# Mutating a minibinder against ferric uptake regulation protein

The target was the bacterial ferric uptake regulation protein.

Target sequence: MSSQKKQYIETLNQYLSTKGLKKTHQRDVICNIFFAPPHRHYRIEDILEKSRKEDSTISYATVYRTLMLLVEAGLATQRHFGKGQSLFESVASHHHDHLICTQCGVIIEFENDAIEKLQESVAKKHNFKLTNHKMELYGLCHKCK

Starting binder: RPGLLTARETARFLRRLLPFARRLEGRVRTPADADDAEFFREAYGRAARLAEAKGDDEEMPEEDSQDLLTAARVLQHLFPEVPEEIIAQ

Folding the sequences together gives this model.
């Protein structure tokens, strides 16, 4: 956890530098909340509420921009539900692949060692060093099929 | 797609948001409100310029569509009376 957090911070700092952006206190507050276990999926409002306990001047827009910077840097994923509604998950959580019901929106998290090994095999054949992956399977859950 | 708008859809959405956009300055009470208002104005203005420059059926860039939709949520945060129907359209 501690060494992973240092890697995420270095990745974010590298990304910020490429965009001409500097670290701010407010981004630090947001990131500390976002990467803290055990939370996995956040709405912007969830982060805003928690971050304002530390710094009441944090705006909705600042939370959004910070989460989007994390997505752009590969440190978070964003999932859309409805118009303008999103859930954000950090890559610091255990990596789970997702089954998503296209009718009711239920998300079933899973891990499968055979799939992971196949992904590594494909990367090896193409001379890639895998650093991350994202797999979402869309369909209908037992209630919606 | 949930994050994509055509230029026509964008123009329609901007017109629905316009009454609240006009009242925005009067709603700013705190520095956080001011940040949110500035984000809204920038996203609104950029979307308006892009939609005007495009044919009605052309898609807006995904980033600008997403920013505008999020700006509408910012607006709802500043104006709790904003109907969900305005945002969900």
């Amino acid at each position: 956890m501690s060494s992973q957090k240092k890697q995420y911070i270095e990745t974010l700092n590298q990304y910020l530098s490429t965009k001409g952006l500097k670290k701010t206190h407010q981004r630090d507050v947001i990131c500390n909340i976002f990467f803290a276990p055990p939370h996995r999926h956040y709405r912007i409002e969830d982060i805003l509420e928690k971050s304002r306990k530390e710094d009441s001047t944090i705006s909705y827009a600042t939370v959004y921009r910070t989460l989007m910077l994390l997505v752009e840097a590969g440190l978070a994923t964003q999932r859309h539900f409805g118009k303008g509604q999103s859930l954000f998950e950090s890559v610091a959580s255990h990596h789970h692949d997702h089954l998503i019901c296209t009718q009711c929106g239920v998300i079933i998290e899973f891990e499968n060692d055979a799939i992971e090994k196949l992904q590594e095999s494909v990367a090896k054949k193409h001379n890639f060093k895998l650093t991350n992956h994202k797999m979402e399977l869309y369909g209908l859950c037992h209630k919606c099929k | 797609r949930p994050g994509l708008l055509t230029a026509r859809e964008t123009a329609r959405f901007l017109r629905r948001l316009l009454p609240f956009a006009r009242r925005l300055e009067g709603r700013v009470r705190t520095p956080a409100d001011a940040d949110d208002a500035e984000f809204f104005r920038e996203a609104y203005g950029r979307a308006a310029r892009l939609a005007e420059a495009k044919g009605d059926d052309e898609e807006m860039p995904e980033e600008d569509s997403q920013d505008l939709l999020t700006a509408a949520r910012v607006l709802q945060h500043l104006f709790p009376e904003v109907p969900e129907e305005i945002i969900a359209q």

All structures and binding outcomes here were computed, and none was measured in an experiment.

## F39Y

With F39Y, predicted binding deteriorated sharply relative to the starting design, which served as the reference. Binder Phe39, in helix 2, had rested against target Ala61, Tyr64 and Arg65. Tyrosine lost the Arg65 contact, and binder Pro2 came away from target His80. The added hydroxyl may have been hard to accommodate without a hydrogen-bond partner.

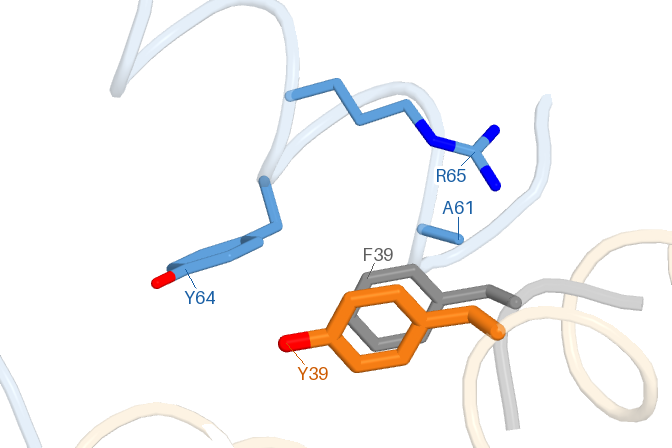
F39Y beside target Ala61, Tyr64 and Arg65, with the old side chain in gray, the new one in orange and target residues in blue. Throughout, dashed lines are the polar contacts of just the one model drawn; a bond that most other predictions lack is treated as absent in the text.

## D36R

Swapping in D36R left a far weaker predicted binder than the reference. Binder Asp36, in helix 2, had touched target Ser59 and Tyr60 and hydrogen-bonded to the backbone of Tyr60 and Ala61. Those two residues begin a helix, where exposed backbone NH groups suit a short, negatively charged acceptor. Arginine presumably could not fill that role, though the mutant had no reliable pose to inspect.

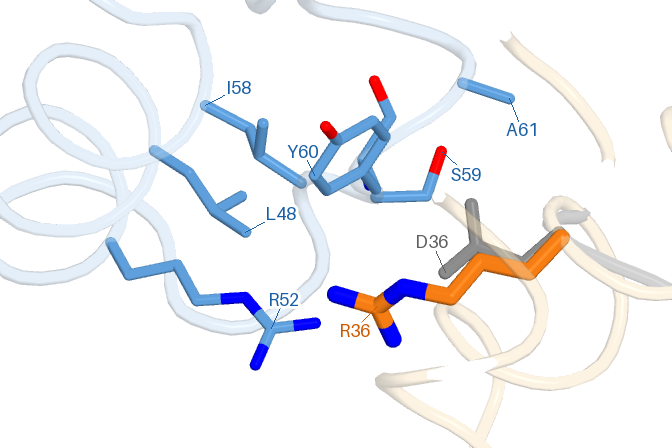
D36R laid onto the reference pose, near target Ser59, Tyr60 and Ala61.

## L5F+R73I+E84K

The L5F+R73I+E84K mutant was predicted to bind much more loosely than the reference. Binder Arg73, in helix 3, had lain against target Tyr60 and Gln85 and hydrogen-bonded to the Lys83 backbone. Isoleucine, whose side chain has no donor, kept only Tyr60. In the binder's loops, position 84 lost a faint contact with target Gln85, and position 5 had no stable contact either way. Losing Arg73 was a plausible cause, but it was not tested alone.

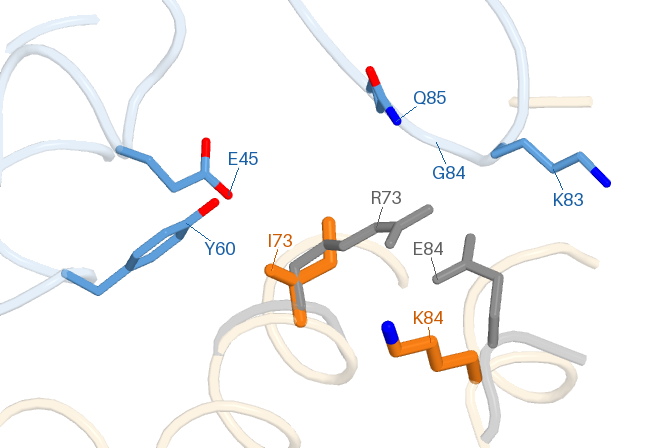
R73I and E84K with target Tyr60, Lys83 and Gln85.

## A32Y+R73W+Q89W

For A32Y+R73W+Q89W, modelled binding fell far below the reference. Binder Ala32, in helix 2, had sat against target Ser59, while the binder's terminal Gln89 had no lasting contact. Tryptophan at 73 removed the flexible, charged side chain that had reached the target's Lys83 backbone. The mutant could not be placed with confidence, so the contribution of each new aromatic stayed unclear.

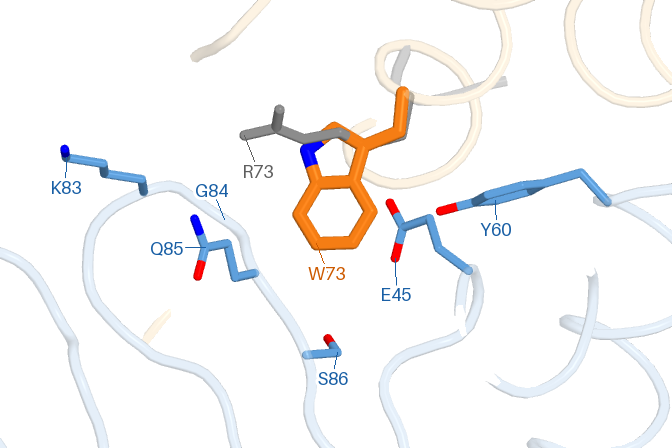
R73W among target Glu45, Tyr60, Lys83 and Gln85.

## F39H

Introducing F39H made the binder much weaker than the reference in the prediction, with no dependable bound arrangement. Histidine is smaller and more polar than the phenylalanine that had covered target Ala61 and Tyr64. Together with F39Y, this suggested that the patch disfavored polar groups on the ring.

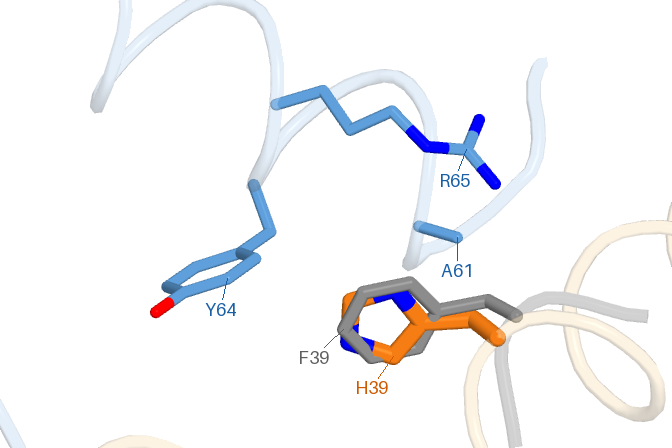
F39H next to target Ala61, Tyr64 and Arg65.

## D36E+F39N+L69Q

With D36E+F39N+L69Q, the binder was expected to hold the target far more loosely than the reference did. Its pose was uncertain. Glutamate kept the charge at binder position 36 but may have been too long for the target backbone at Tyr60 and Ala61, while asparagine removed the ring at 39. Binder Leu69, in helix 3, had only grazed target Gly84. The effects could not be separated.

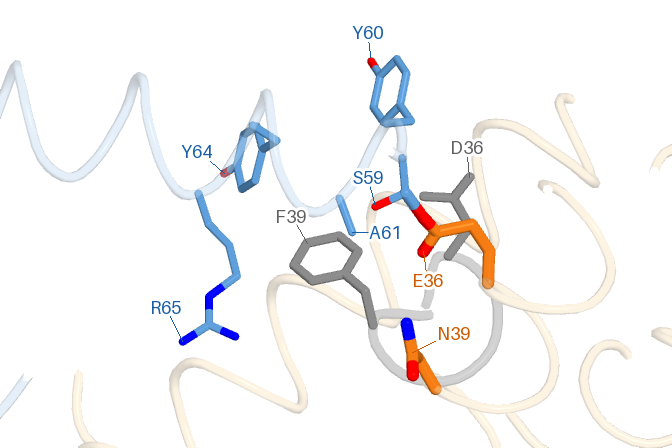
D36E and F39N facing target Ser59, Tyr60, Ala61, Tyr64 and Arg65.

## D35S

Under D35S, computed binding declined relative to the reference. Binder Asp35, in helix 2, had leaned on target Ser59, and the new serine formed a hydrogen bond to it. That bond did not make a better design. One possibility was that the negative charge mattered more, given the nearby target Arg65.

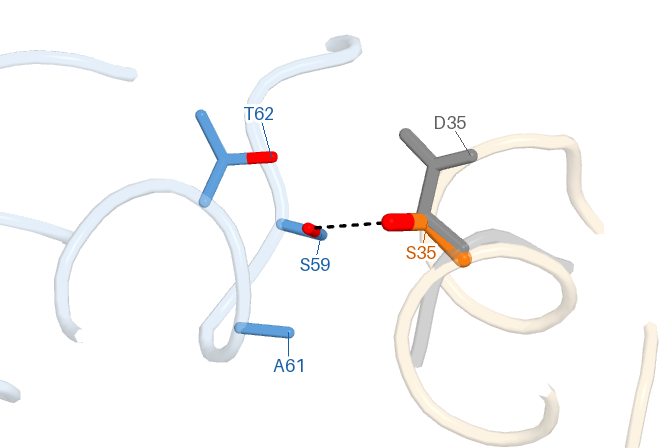
D35S with target Ser59, Ala61 and Thr62.

## A32M

Putting in A32M gave a weaker predicted binder than the reference. Where alanine had touched only target Ser59, methionine also reached Thr57 and Ile58 in the same loop, and binder Leu69 settled against target Gly84. These added contacts did not explain the decline.

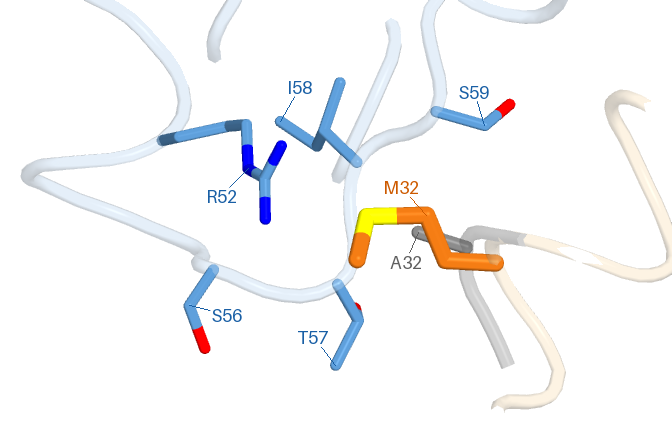
A32M near target Thr57, Ile58 and Ser59.

## Q66F

The Q66F mutant was modelled as binding more loosely than the reference. Binder Gln66, in helix 3, had hydrogen-bonded to Gln78 and touched His80 on a target strand. Phenylalanine retained the His80 contact but could not form the hydrogen bond, which suggested that a polar side chain suited this spot better.

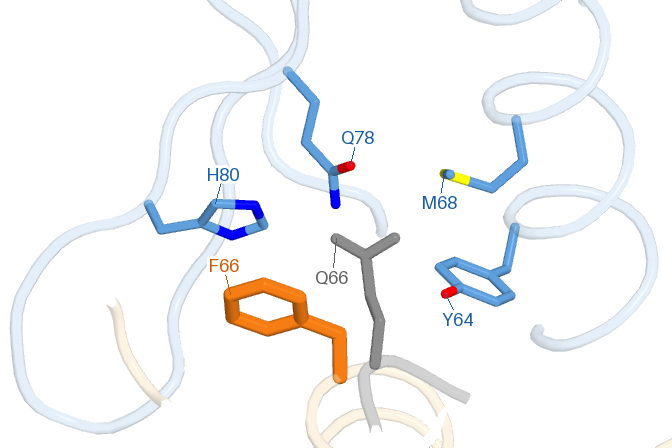
Q66F beside target Tyr64, Met68, Gln78 and His80.

## D36L+L69N+E84S

With D36L+L69N+E84S, predicted binding dropped steeply from the reference, and no trustworthy pose emerged. Leucine resembles aspartate in shape, but its side chain cannot accept hydrogen bonds from the target backbone at Tyr60 and Ala61. Binder Leu69 and Glu84 had merely brushed target Gly84 and Gln85, respectively, making position 36 the likeliest suspect, though an unproven one.

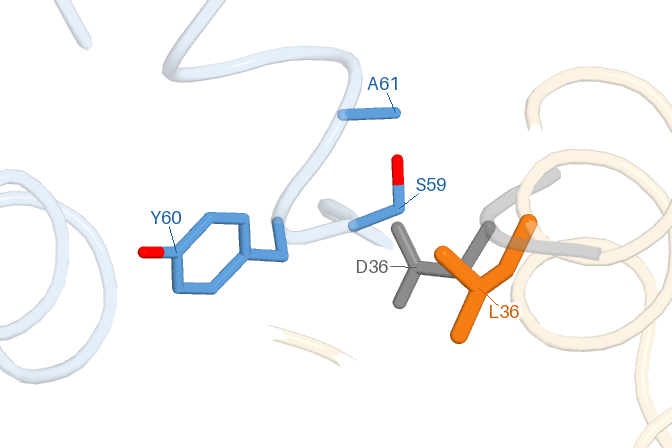
D36L superimposed on the reference pose, with target Ser59, Tyr60 and Ala61.

## D35E+D36L+E84Y

Swapping in D35E+D36L+E84Y left the binder far weaker than the reference by prediction, again without a convincing pose. Binder position 35 stayed acidic, and the tyrosine replaced a marginal loop contact. As in the preceding mutant, the carboxylate that had engaged the start of the target helix was gone, a possible common cause.

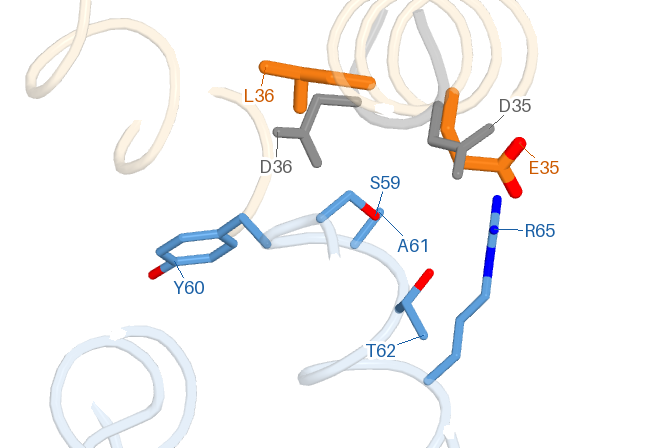
D35E and D36L laid onto the reference pose, by target Ser59, Tyr60, Ala61, Thr62 and Arg65.

## K54L+Q66N+H77F

The K54L+Q66N+H77F mutant was predicted to bind more tightly, and it became the reference. Binder His77, in helix 3, had touched only target Tyr60, whereas phenylalanine also reached Glu45 and Leu48. A nonpolar ring plausibly suited the surface formed by Leu48 and Tyr60.

The shorter binder Asn66 lost the hydrogen bond to target Gln78 and only skimmed Tyr64, Gln78 and His80 in this model. Binder Leu69 gained contact with target Gly84, while loop position 54 had no stable contact before or after. The contacts pointed toward Phe77, but did not establish which mutation was responsible.

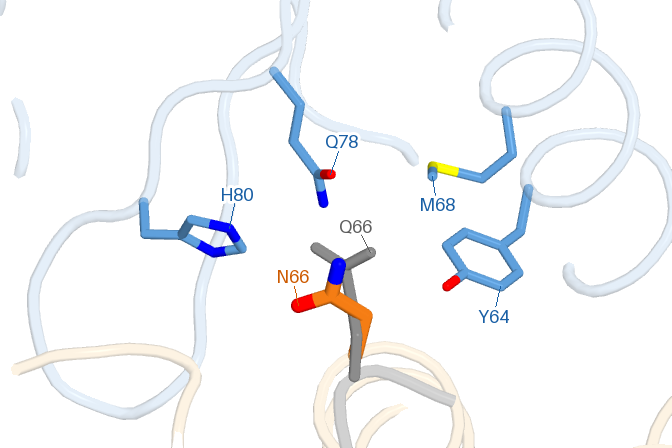
Q66N with target Tyr64, Met68, Gln78 and His80.

## D36S+E62K+R73K

For D36S+E62K+R73K, computed binding deteriorated greatly against the new reference, and the pose was unresolved. The mutations replaced both binder Asp36 and Arg73, which had hydrogen-bonded to the target backbone. Serine lacks aspartate's charge, and lysine lacks arginine's broad array of donors. Binder Glu62, in helix 3, had made only slight contact with target His80, though its charge reversal may also have contributed.

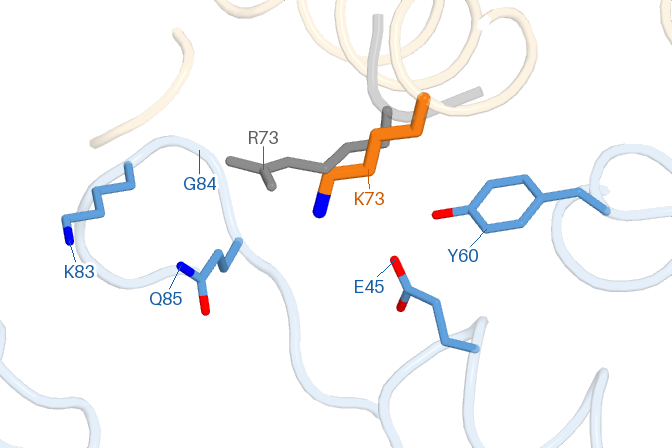
R73K near target Tyr60, Lys83, Gly84 and Gln85.

## P2R

Adding P2R left predicted binding about as good as the reference's, and the mutation was not kept. Proline and arginine both rested on target His80 from the binder's N-terminal loop, so this contact seemed to tolerate quite different side chains.

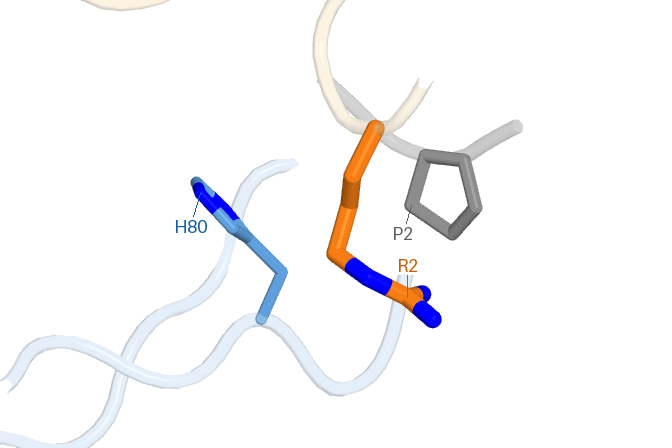
P2R beside target His80, with the earlier binder laid onto the new pose.

## E63R

The E63R mutant was expected to bind more tightly than the reference and replaced it. Binder Glu63, in helix 3, had made no persistent contact. Arginine lay against target Met68 and formed a salt bridge with Glu72. Its long aliphatic stem and positive tip apparently matched these neighbors, and the swap may also have relieved repulsion between the glutamates.

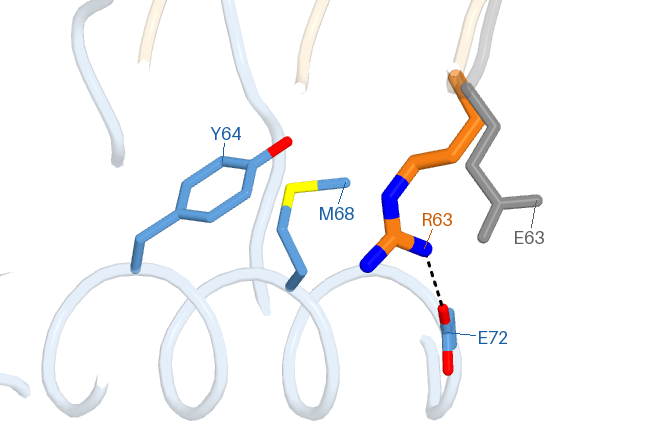
E63R with target Tyr64, Met68 and Glu72.

## F77L

With F77L, modelled binding stayed about level with the updated reference, which kept Phe77. Leucine held on to target Tyr60 but lost Leu48, and binder Gln76 lost a hydrogen bond to target Glu45. Those contacts therefore seemed dispensable, and a nonpolar side chain against Tyr60 may have been enough.

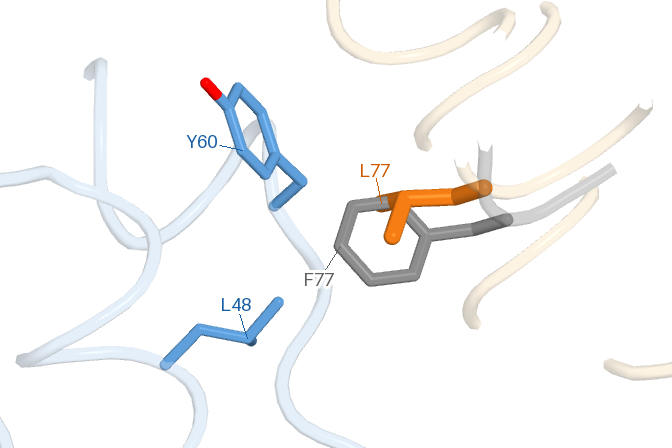
F77L next to target Leu48 and Tyr60.

## P2R+N66Q+D67M

Introducing P2R+N66Q+D67M produced a weaker predicted binder. In the current reference, binder Asn66 hydrogen-bonded to target Tyr64 and Gln78, and its helix 3 neighbor Asp67 also bonded to Tyr64. Gln66 bonded to target His80 instead, Met67 scarcely reached Tyr64, and Arg2 only grazed His80. Binder Arg63 also lost contact with target Met68, as did the Gln76 hydrogen bond to target Glu45. Since P2R alone had been neutral earlier, the lost polar contacts around Tyr64 offered the likelier explanation.

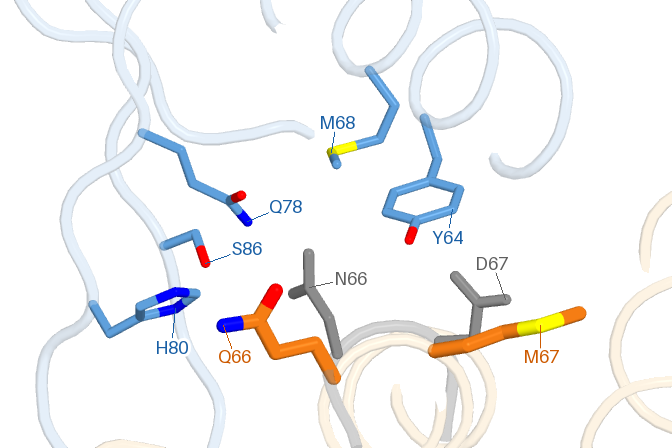
N66Q and D67M among target Tyr64, Met68, Gln78 and His80.

## F39L+L69F+E84N

The F39L+L69F+E84N mutant was computed to bind more loosely than the reference. Binder Leu39 still touched target Ala61 and Tyr64, and Phe69 still touched Gly84, while Asn84 gave up a faint contact with target Lys83. Elsewhere, binder Pro2 left target His80, and binder Asp35 lost the hydrogen bond to Thr62 and salt bridge with Arg65 that it made in the reference. A smaller residue at 39 might have shifted helix 2, but that mutation was not isolated.

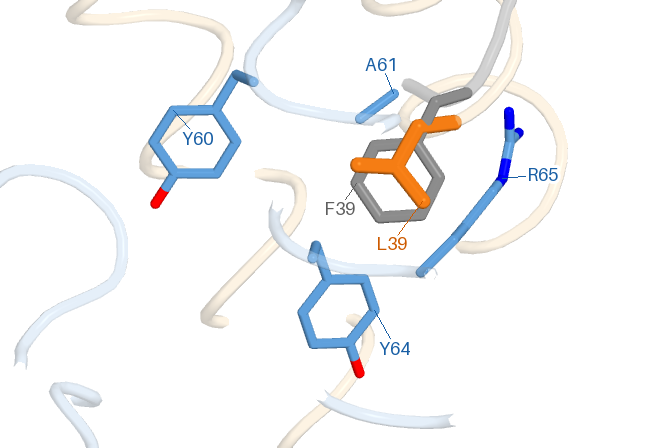
F39L facing target Tyr60, Ala61, Tyr64 and Arg65.

## D67Y+R73Y+V74I

With D67Y+R73Y+V74I, predicted binding fell far short of the reference. Along helix 3, binder Tyr67 lost the hydrogen bond to target Tyr64, and Tyr73 kept target Gln85 but lost the Lys83 backbone bond. Binder Ile74 touched target Tyr60 as valine had. Binder Pro2 and Arg63 also parted from target His80 and Met68, and Asn66 lost its bond to target Gln78. The added bulk may have disturbed how the whole helix sat.

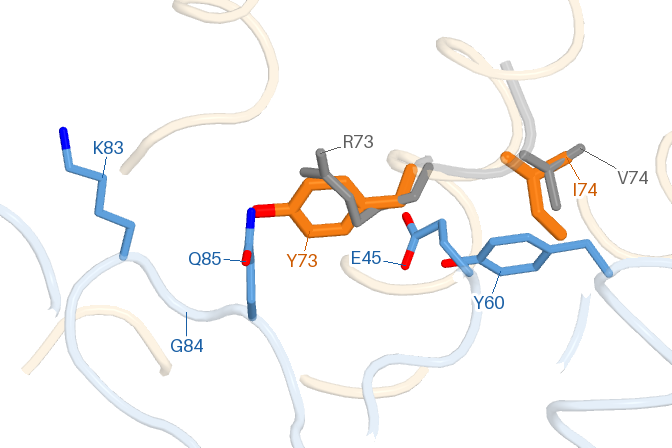
R73Y and V74I near target Tyr60, Lys83 and Gln85.

## The best design and what the target wanted

The best design carried K54L+E63R+Q66N+H77F. It had a confidently modelled interface and was predicted to bind far better than the start.

Final sequence: RPGLLTARETARFLRRLLPFARRLEGRVRTPADADDAEFFREAYGRAARLAEALGDDEEMPERDSNDLLTAARVLQFLFPEVPEEIIAQ

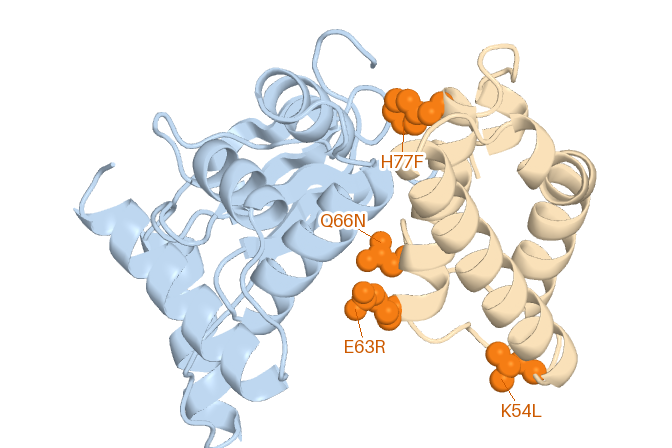
The final complex, with the target in pale blue, the binder in pale orange and the side chains of K54L+E63R+Q66N+H77F as orange spheres.

On binder helix 2, the predictions favored Asp36 against the target backbone at Tyr60 and Ala61, and Phe39 over target Ala61 and Tyr64. They also preferred a small residue at 32 and aspartate at 35, near target Thr62 and Arg65.

On helix 3, they favored arginine at 63 for target Met68 and Glu72, short hydrogen-bonding residues at 66 and 67 around target Tyr64 and Gln78, and arginine at 73 for the target's Lys83 backbone. Binder Thr70 rested on target Tyr64, while Val74 and either phenylalanine or leucine at 77 covered target Tyr60. Several of these preferences came only from combined mutations, and Thr70 was never varied.

The predictions argued against replacing Asp36 or Arg73, putting a polar ring at 39, or trading the hydrogen bonds at 66 and 67 for bulk.